Interviewer: The target is a CENP-V/GFA domain-containing protein from Sphingomonadales: MADDILISTCQCGKVQCQGVGRPIISGVCYCDDCQAGADMVEALDGAAQVRDDDGGSHYLTYRDDRFSCTKRADLLRAYKNRPDAPTDRMVASCCNTAMFLKFSKGHWTSAYARRFEGDAPSVEMRTQMRFRDSDLPLPDDAPNYQTFGVRLFWRLLTSRIAMIFG

The starting design is a 93-residue minibinder: NRHYSQDEMMDMRIELLDILDEGNVAEEVRAAQQLLEMFRHVVRQYPRDGLPPADVARFVRYLQRLIRELQRADRYARRNGLGHYHLRNWRRQ

Folding the sequences together gives this model.
Amino acid sequence: MADDILISTCQCGKVQCQGVGRPIISGVCYCDDCQAGADMVEALDGAAQVRDDDGGSHYLTYRDDRFSCTKRADLLRAYKNRPDAPTDRMVASCCNTAMFLKFSKGHWTSAYARRFEGDAPSVEMRTQMRFRDSDLPLPDDAPNYQTFGVRLFWRLLTSRIAMIFG
Amino acid sequence: NRHYSQDEMMDMRIELLDILDEGNVAEEVRAAQQLLEMFRHVVRQYPRDGLPPADVARFVRYLQRLIRELQRADRYARRNGLGHYHLRNWRRQ
Repeated sequence: MADDILISTCQCGKVQCQGVGRPIISGVCYCDDCQAGADMVEALDGAAQVRDDDGGSHYLTYRDDRFSCTKRADLLRAYKNRPDAPTDRMVASCCNTAMFLKFSKGHWTSAYARRFEGDAPSVEMRTQMRFRDSDLPLPDDAPNYQTFGVRLFWRLLTSRIAMIFG
Repeated sequence: NRHYSQDEMMDMRIELLDILDEGNVAEEVRAAQQLLEMFRHVVRQYPRDGLPPADVARFVRYLQRLIRELQRADRYARRNGLGHYHLRNWRRQ
């Protein structure tokens, strides 16, 4: 059967993106770059929230050949945490909605799960929990990693190797 | 005192994987060897966050087999004067 398609939409509906098939991972990150990036894009006028209530940023991470902006990509604007950051946070300028992270040299895209229509794939792991600053109870629906999750690193390696050698 | 940010983890080894994709087999051998070394380092640095030992062993064996195949392809390329020879060429013959 055809791969499932998940649709990601900005707040005003003009910008639309899609992910094809199963993402490499559905994960939540608390790292300092994710915190700074969220502060930056959430401060934009009228911006949508990108973090969960406990400060985690939930992404569906796709192979680059499985994620694309299908409507009004011309409205996307790139924001960087710093001038030399390797990651662009792509924001729909029509409504200042952050849509996804684009890594300029990478082969995967991390799309904000909160923008996807319907039930997003369940969280599979949380990483960089040492940066979590919240009084809310620790989530118990997925493994919680204090630092770098080796399973995440491994999934990114095997996904890219599959892209290379098929 | 090495703590990798999520951006660093996402960027990690991108150069090595691009070499595996686009390099010649001599370059691919060196990139695969470096990737194996880095994988072992990452696993040792994060024992509580790591893969089960069986999965670690399986991936190490995979990389070791890949390195051996690349070394065979590299010897073939040198013997035959092939300057733009990739693992994909070896696998298609």

Where do they meet?

Designer: Mainly along a target helix bearing the hydrophobic Phe153, Trp154, Leu157 and Ile161, with positive charges at Arg151 and Arg160. The target's loop around Phe148 and strand residues such as Phe103 complete the site. Every structure and outcome here is computed, with nothing measured in a lab.

Interviewer: What does glutamate in place of Asp55 do, in binder helix 3?

Designer: It is expected to hurt. Aspartate only grazes target Arg151, while the longer glutamate forms a salt bridge with it. However, binder Asp18 loses its bonds to target His107 and Arg160, which may outweigh the gain. The starting design stays.

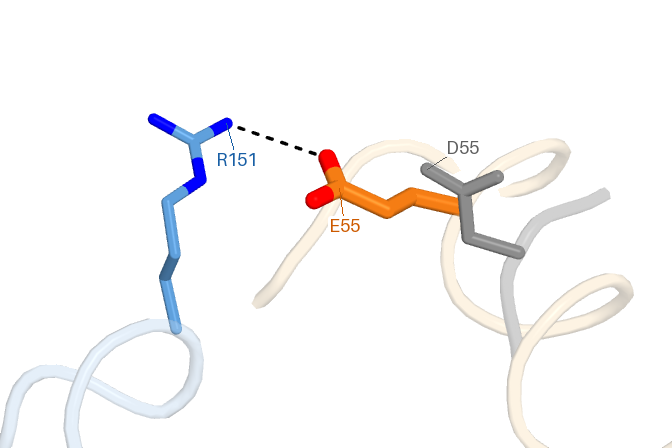
Glutamate (orange) in place of binder Asp55 (gray), with target Arg151 (blue). In every panel, a dashed line is a polar contact in that particular model; the text goes by what most predictions agree on, which may be fewer bonds.

Interviewer: And glutamate in place of Asp21, in helix 1?

Designer: The modelled interaction gets weaker, so aspartate stays. Both acids pair with target Arg160 and touch Ile164, but glutamate no longer nestles against the arginine, perhaps because its extra length fits less neatly.

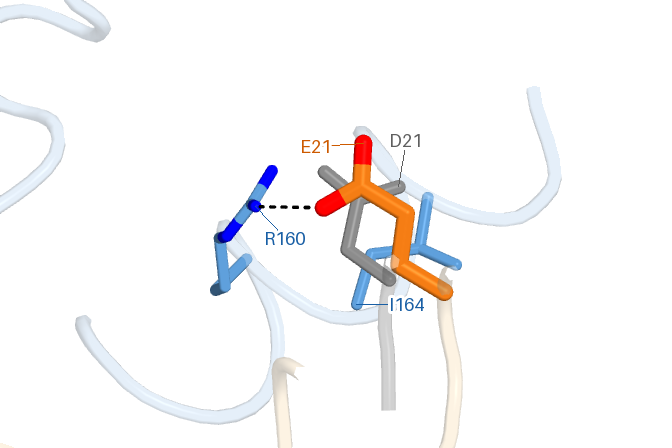
Glutamate in place of binder Asp21, with target Arg160 and Ile164.

Interviewer: What about isoleucine in place of Leu17, on that helix?

Designer: Predicted binding is greatly reduced. Leucine lies among target Leu157, Arg160, Ile161 and Ile164. With isoleucine, the binder cannot be placed reliably, so it is only an inference that branching nearer the backbone spoils the fit.

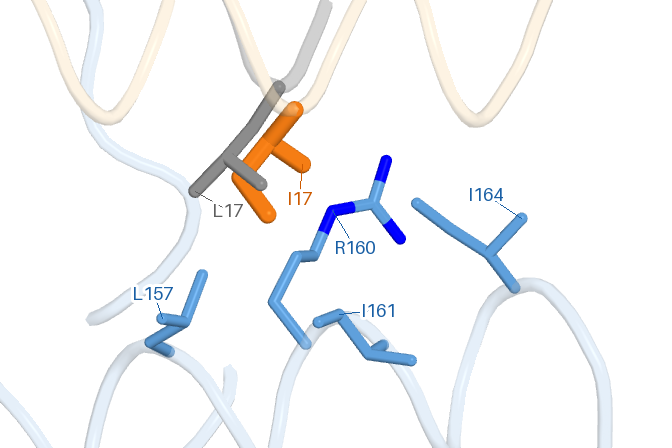
Isoleucine in place of binder Leu17, with target Leu157, Arg160, Ile161 and Ile164.

Interviewer: How does leucine in place of Met9 fare, also in helix 1?

Designer: Predicted binding is improved, making this the best design so far. Both side chains rest on target Phe148, but the less flexible leucine may sit more steadily. Elsewhere, binder Met10 trades target Trp108 and Leu156 for Phe103, and binder Leu20 reaches target Phe165.

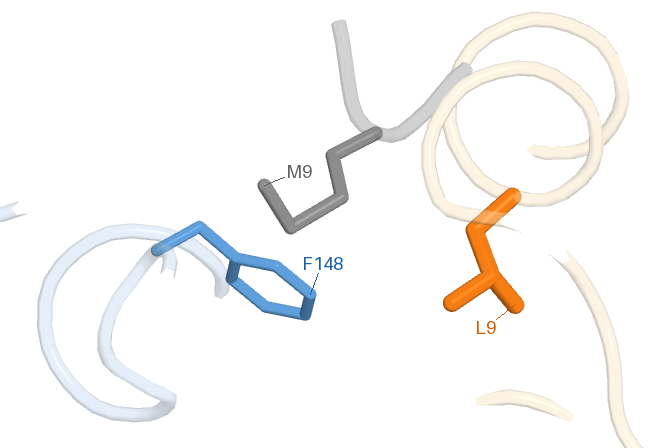
Leucine in place of binder Met9 beside target Phe148, with the old binder laid onto the new pose.

Interviewer: With Leu9 carried forward, what about aspartate in place of Gln6, in helix 1?

Designer: The predicted effect is strongly negative. Aspartate retains glutamine's hydrogen bond to target Gln128 and its contact with Phe148, adding a salt bridge to Arg130. Yet binder Met10 leaves target Phe103, and binder Leu17 leaves target Ile161. That lost packing may matter more than the new charge pair.

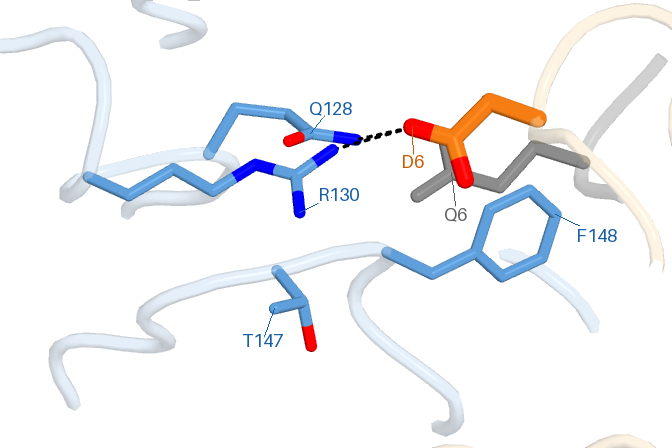
Aspartate in place of binder Gln6, with target Gln128, Arg130 and Phe148.

Interviewer: What does glutamate in place of Asp55 do in this background?

Designer: Predicted binding is essentially unchanged, and aspartate stays. Here it already forms a salt bridge with target Arg151, so extra reach seems to offer little.

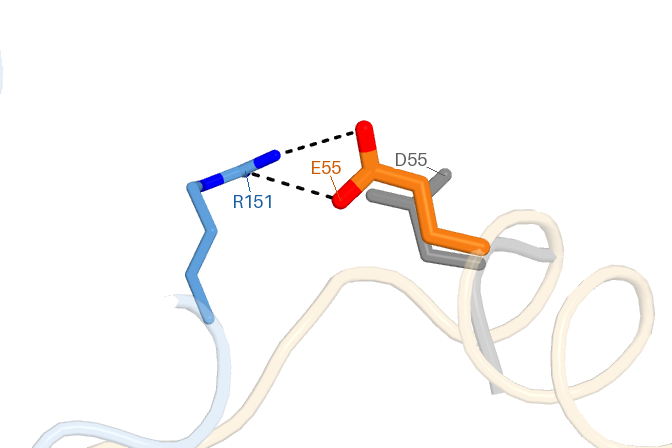
Glutamate in place of binder Asp55, beside target Arg151.

Interviewer: And tyrosine in place of Ile14, in helix 1?

Designer: That is expected to hurt considerably. Isoleucine lies against target Phe103 and Lys105. Tyrosine keeps the lysine but exchanges Phe103 for target Gly106 and Trp108. Binder Met10 also loses that phenylalanine, suggesting that the large ring disrupts the patch.

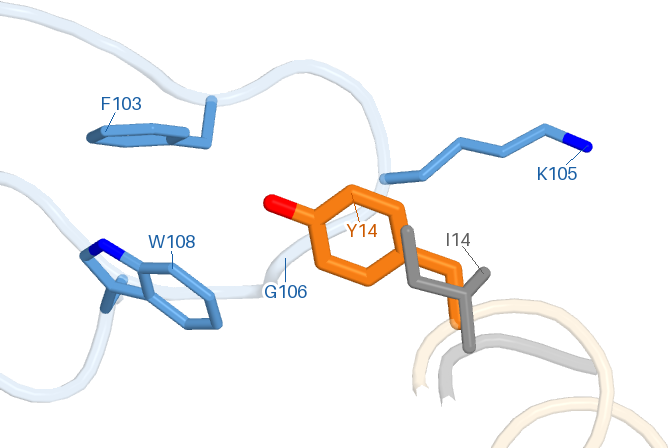
Tyrosine in place of binder Ile14, with target Phe103, Lys105, Gly106 and Trp108.

Interviewer: What comes of the round with leucine in place of Met38, in helix 2?

Designer: The modelled interaction gets much stronger, and Leu38 joins Leu9 in the best design so far. Both methionine and leucine touch target Phe153, so the contacts don't explain the gain. Leucine may fit the ring more snugly or steady its own helix.

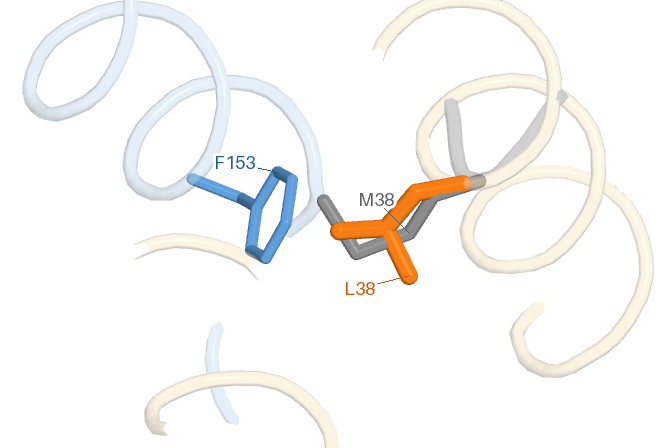
Leucine in place of binder Met38, with target Phe153.

Interviewer: What about glutamate in place of Arg91, in helix 4?

Designer: It is predicted to be very harmful. Arginine merely brushes target Phe165, yet the swap leaves no dependable model of the complex. So faint a contact hardly explains this, though reversing the charge might unsettle the binder itself.

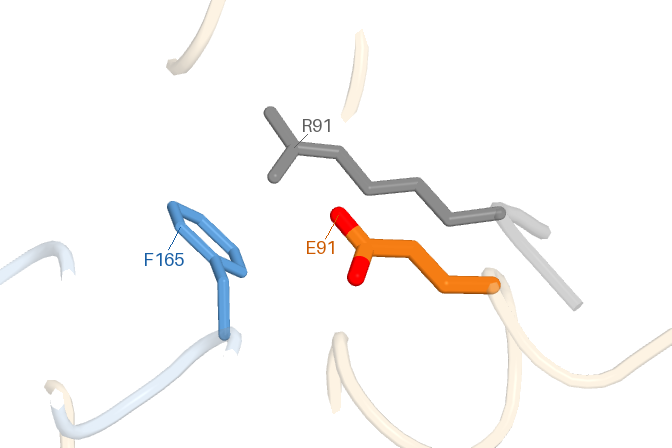
Glutamate in place of binder Arg91, with target Phe165.

Interviewer: And glutamate in place of Asp21, now with both leucines present?

Designer: Here it is predicted to be harmless, though it isn't kept. Either acid pairs with target Arg160 and touches Ile164. Aspartate no longer has the extra packing against that arginine to lose, which may be why this round differs from the earlier one.

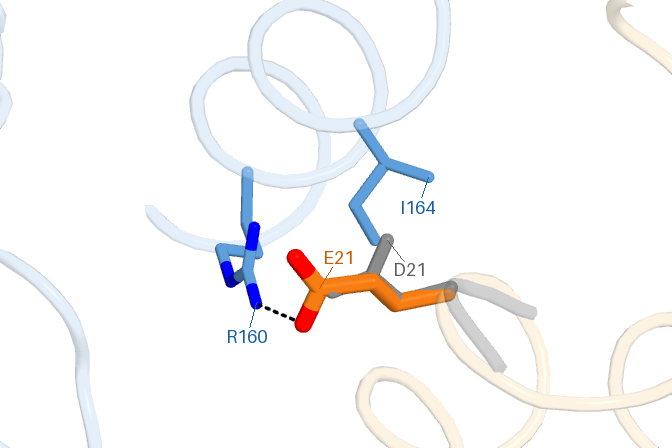
Glutamate in place of binder Asp21, beside target Arg160 and Ile164.

Interviewer: How about tyrosine in place of Val42, in helix 2?

Designer: Predicted binding is sharply reduced. Valine tucks between target Phe148, Val150 and Phe153. Tyrosine makes a hydrogen bond to the backbone of target Gly149 but loses both phenylalanines, and binder Leu9 comes off target Phe148. The space appears too small for a ring.

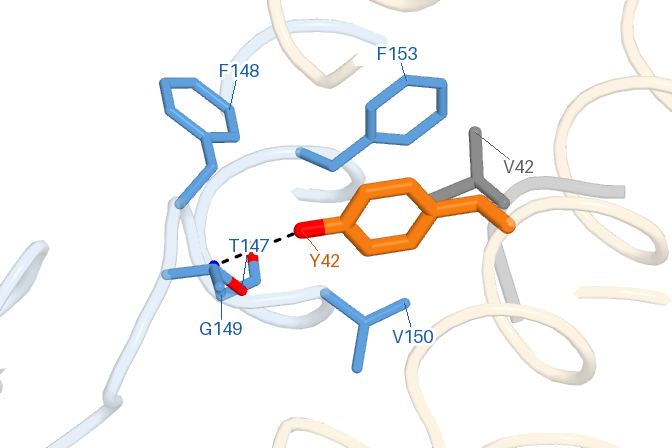
Tyrosine in place of binder Val42, with target Phe148, Gly149, Val150 and Phe153.

Interviewer: What does methionine in place of Arg13 do, in helix 1?

Designer: The modelled interaction gets far weaker. Arginine lies along target Phe153, Leu156 and Leu157, a reminder that charged side chains can also pack. Methionine exchanges target Leu156 for Trp108, and the binder shifts. Arginine's length or polar tip may help hold it in position.

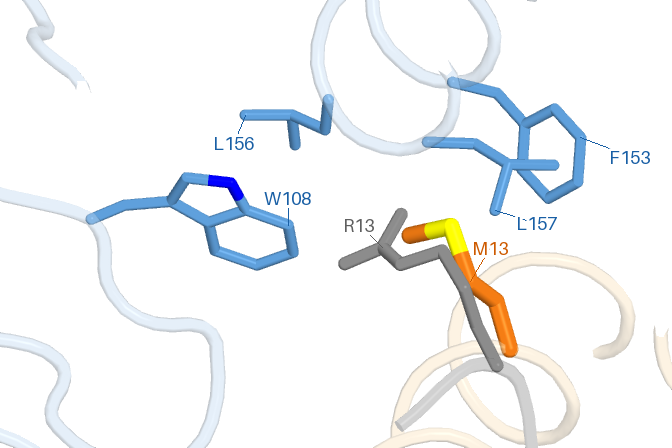
Methionine in place of binder Arg13, with target Trp108, Phe153, Leu156 and Leu157.

Interviewer: And tryptophan in place of Leu38, in helix 2?

Designer: The predicted effect is large and negative. Leucine sits against target Phe153, whereas tryptophan yields no trustworthy arrangement, possibly through crowding. Since leucine also outranks methionine, shape seems to count beyond hydrophobicity.

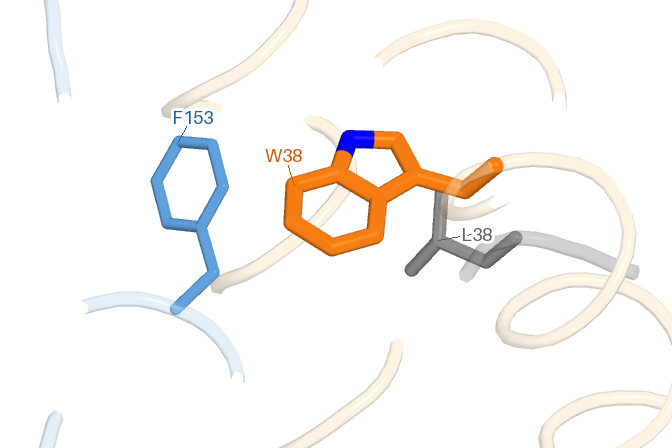
Tryptophan in place of binder Leu38, with target Phe153.

Interviewer: What about glutamate in place of Asp55, with Leu38 present?

Designer: The predicted effect is neutral, so aspartate remains. Either acid forms the salt bridge to target Arg151. Binder Arg58 is no longer near that like charge, but binder Asp49 loses contacts with target Thr147 and Val150, and these changes may cancel.

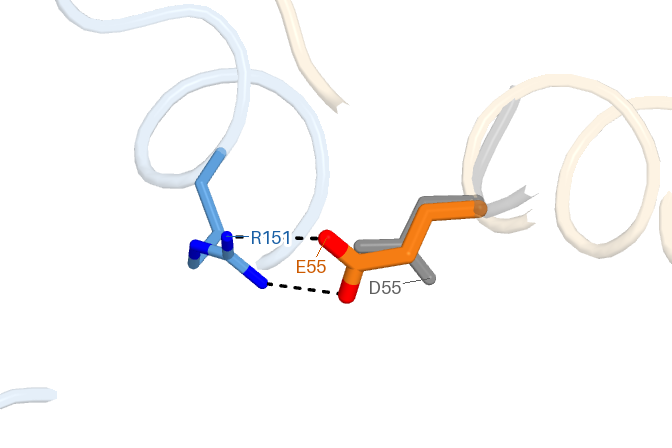
Glutamate in place of binder Asp55, with target Arg151.

Interviewer: How does serine in place of Tyr46 fare, in the loop after helix 2?

Designer: It is expected to hurt badly. Tyrosine covers target Thr147 and Phe148, while serine scarcely reaches Thr147 and Val150. It keeps a hydroxyl but probably offers too little surface.

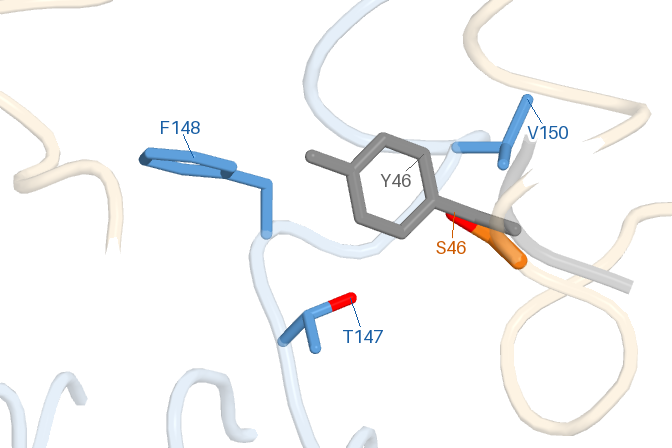
Serine in place of binder Tyr46, with target Thr147, Phe148 and Val150.

Interviewer: And methionine in place of Tyr46?

Designer: Predicted binding is greatly reduced, and the binder's placement is too uncertain to read contacts. Together with serine, this suggests that target Thr147 and Phe148 suit a broad, flat ring better than a small or flexible side chain.

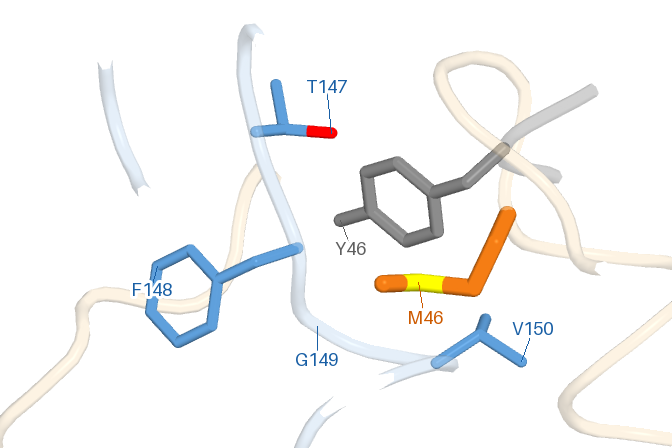
Methionine in place of binder Tyr46, with target Thr147, Phe148, Gly149 and Val150.

Interviewer: What about histidine in place of Gln6, in helix 1?

Designer: That swap is predicted to be very harmful. The binder shifts, and histidine meets target Cys29, Cys34 and Tyr59 instead of Gln128 and Phe148. Binder Ile14 also loses target Phe103 and Lys105. Given the aspartate result, glutamine's reach and neutral amide may both matter.

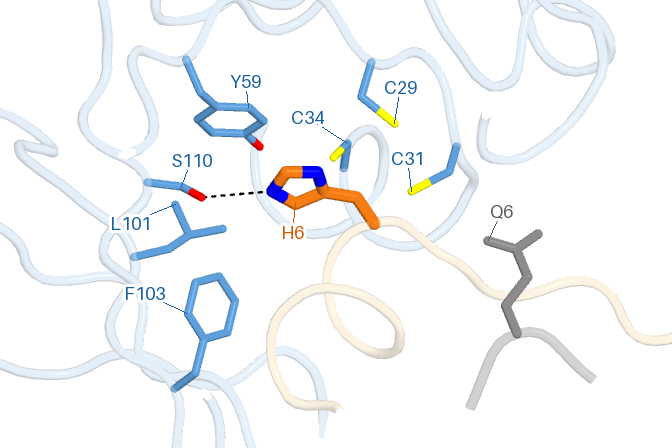
Histidine in place of binder Gln6, with target Cys29, Cys34 and Tyr59 and the old binder laid onto the new pose.

Interviewer: And tryptophan in place of Val42, in helix 2?

Designer: The modelled interaction gets much weaker. Tryptophan keeps valine's partners, target Phe148, Val150 and Phe153, but binder Gln6, Leu9 and Met10 lose contacts with target Gln128, Phe148 and Phe103, respectively. As with tyrosine, bulk here seems to disturb helix 1.

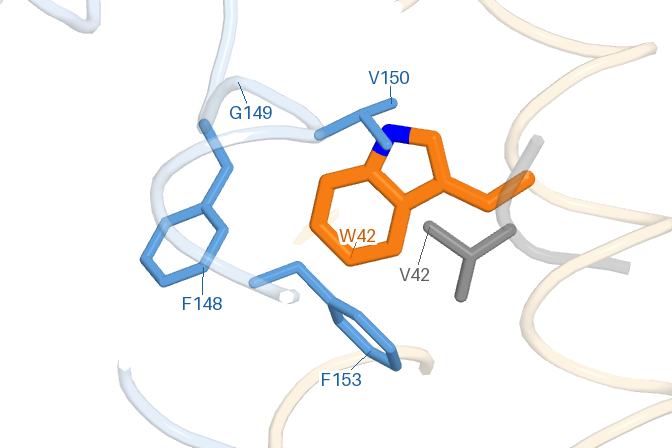
Tryptophan in place of binder Val42, with target Phe148, Val150 and Phe153.

Interviewer: Which design ranks best overall?

Designer: The one with leucine in place of both Met9 and Met38. Its predicted binding is much improved over the start, and its interface is modelled with confidence. Its sequence is: NRHYSQDELMDMRIELLDILDEGNVAEEVRAAQQLLELFRHVVRQYPRDGLPPADVARFVRYLQRLIRELQRADRYARRNGLGHYHLRNWRRQ

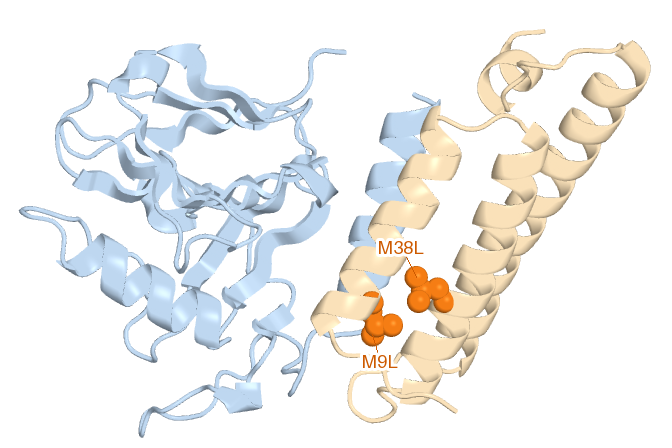
The whole final complex, with the target pale blue, the binder pale orange and the changed side chains, Leu9 and Leu38, as orange spheres.

Interviewer: So what does this target want from a binder?

Designer: The predictions favor compact, branched hydrophobic side chains: binder Leu9, Leu38 and Val42 around target Phe148 and Phe153, binder Ile14 on target Phe103, and binder Leu17 by target Ile161. They also favor the binder's aromatic Tyr46, neutral Gln6 and long Arg13. Binder Phe39, Phe59 and Tyr62 meet target Trp154, though no swap tests them.

Acids at binder positions 18 and 21 pair with target Arg160, and one at 55 with target Arg151. At 21 and 55, glutamate is predicted to be harmless at best.

In the binder, the predictions argue against large rings at 14, 38 and 42, isoleucine at 17, methionine at 13, aspartate or histidine at 6, losing the ring at 46, and reversing the charge at 91. Throughout, they favor preserving a close hydrophobic fit over adding a salt bridge or more bulk.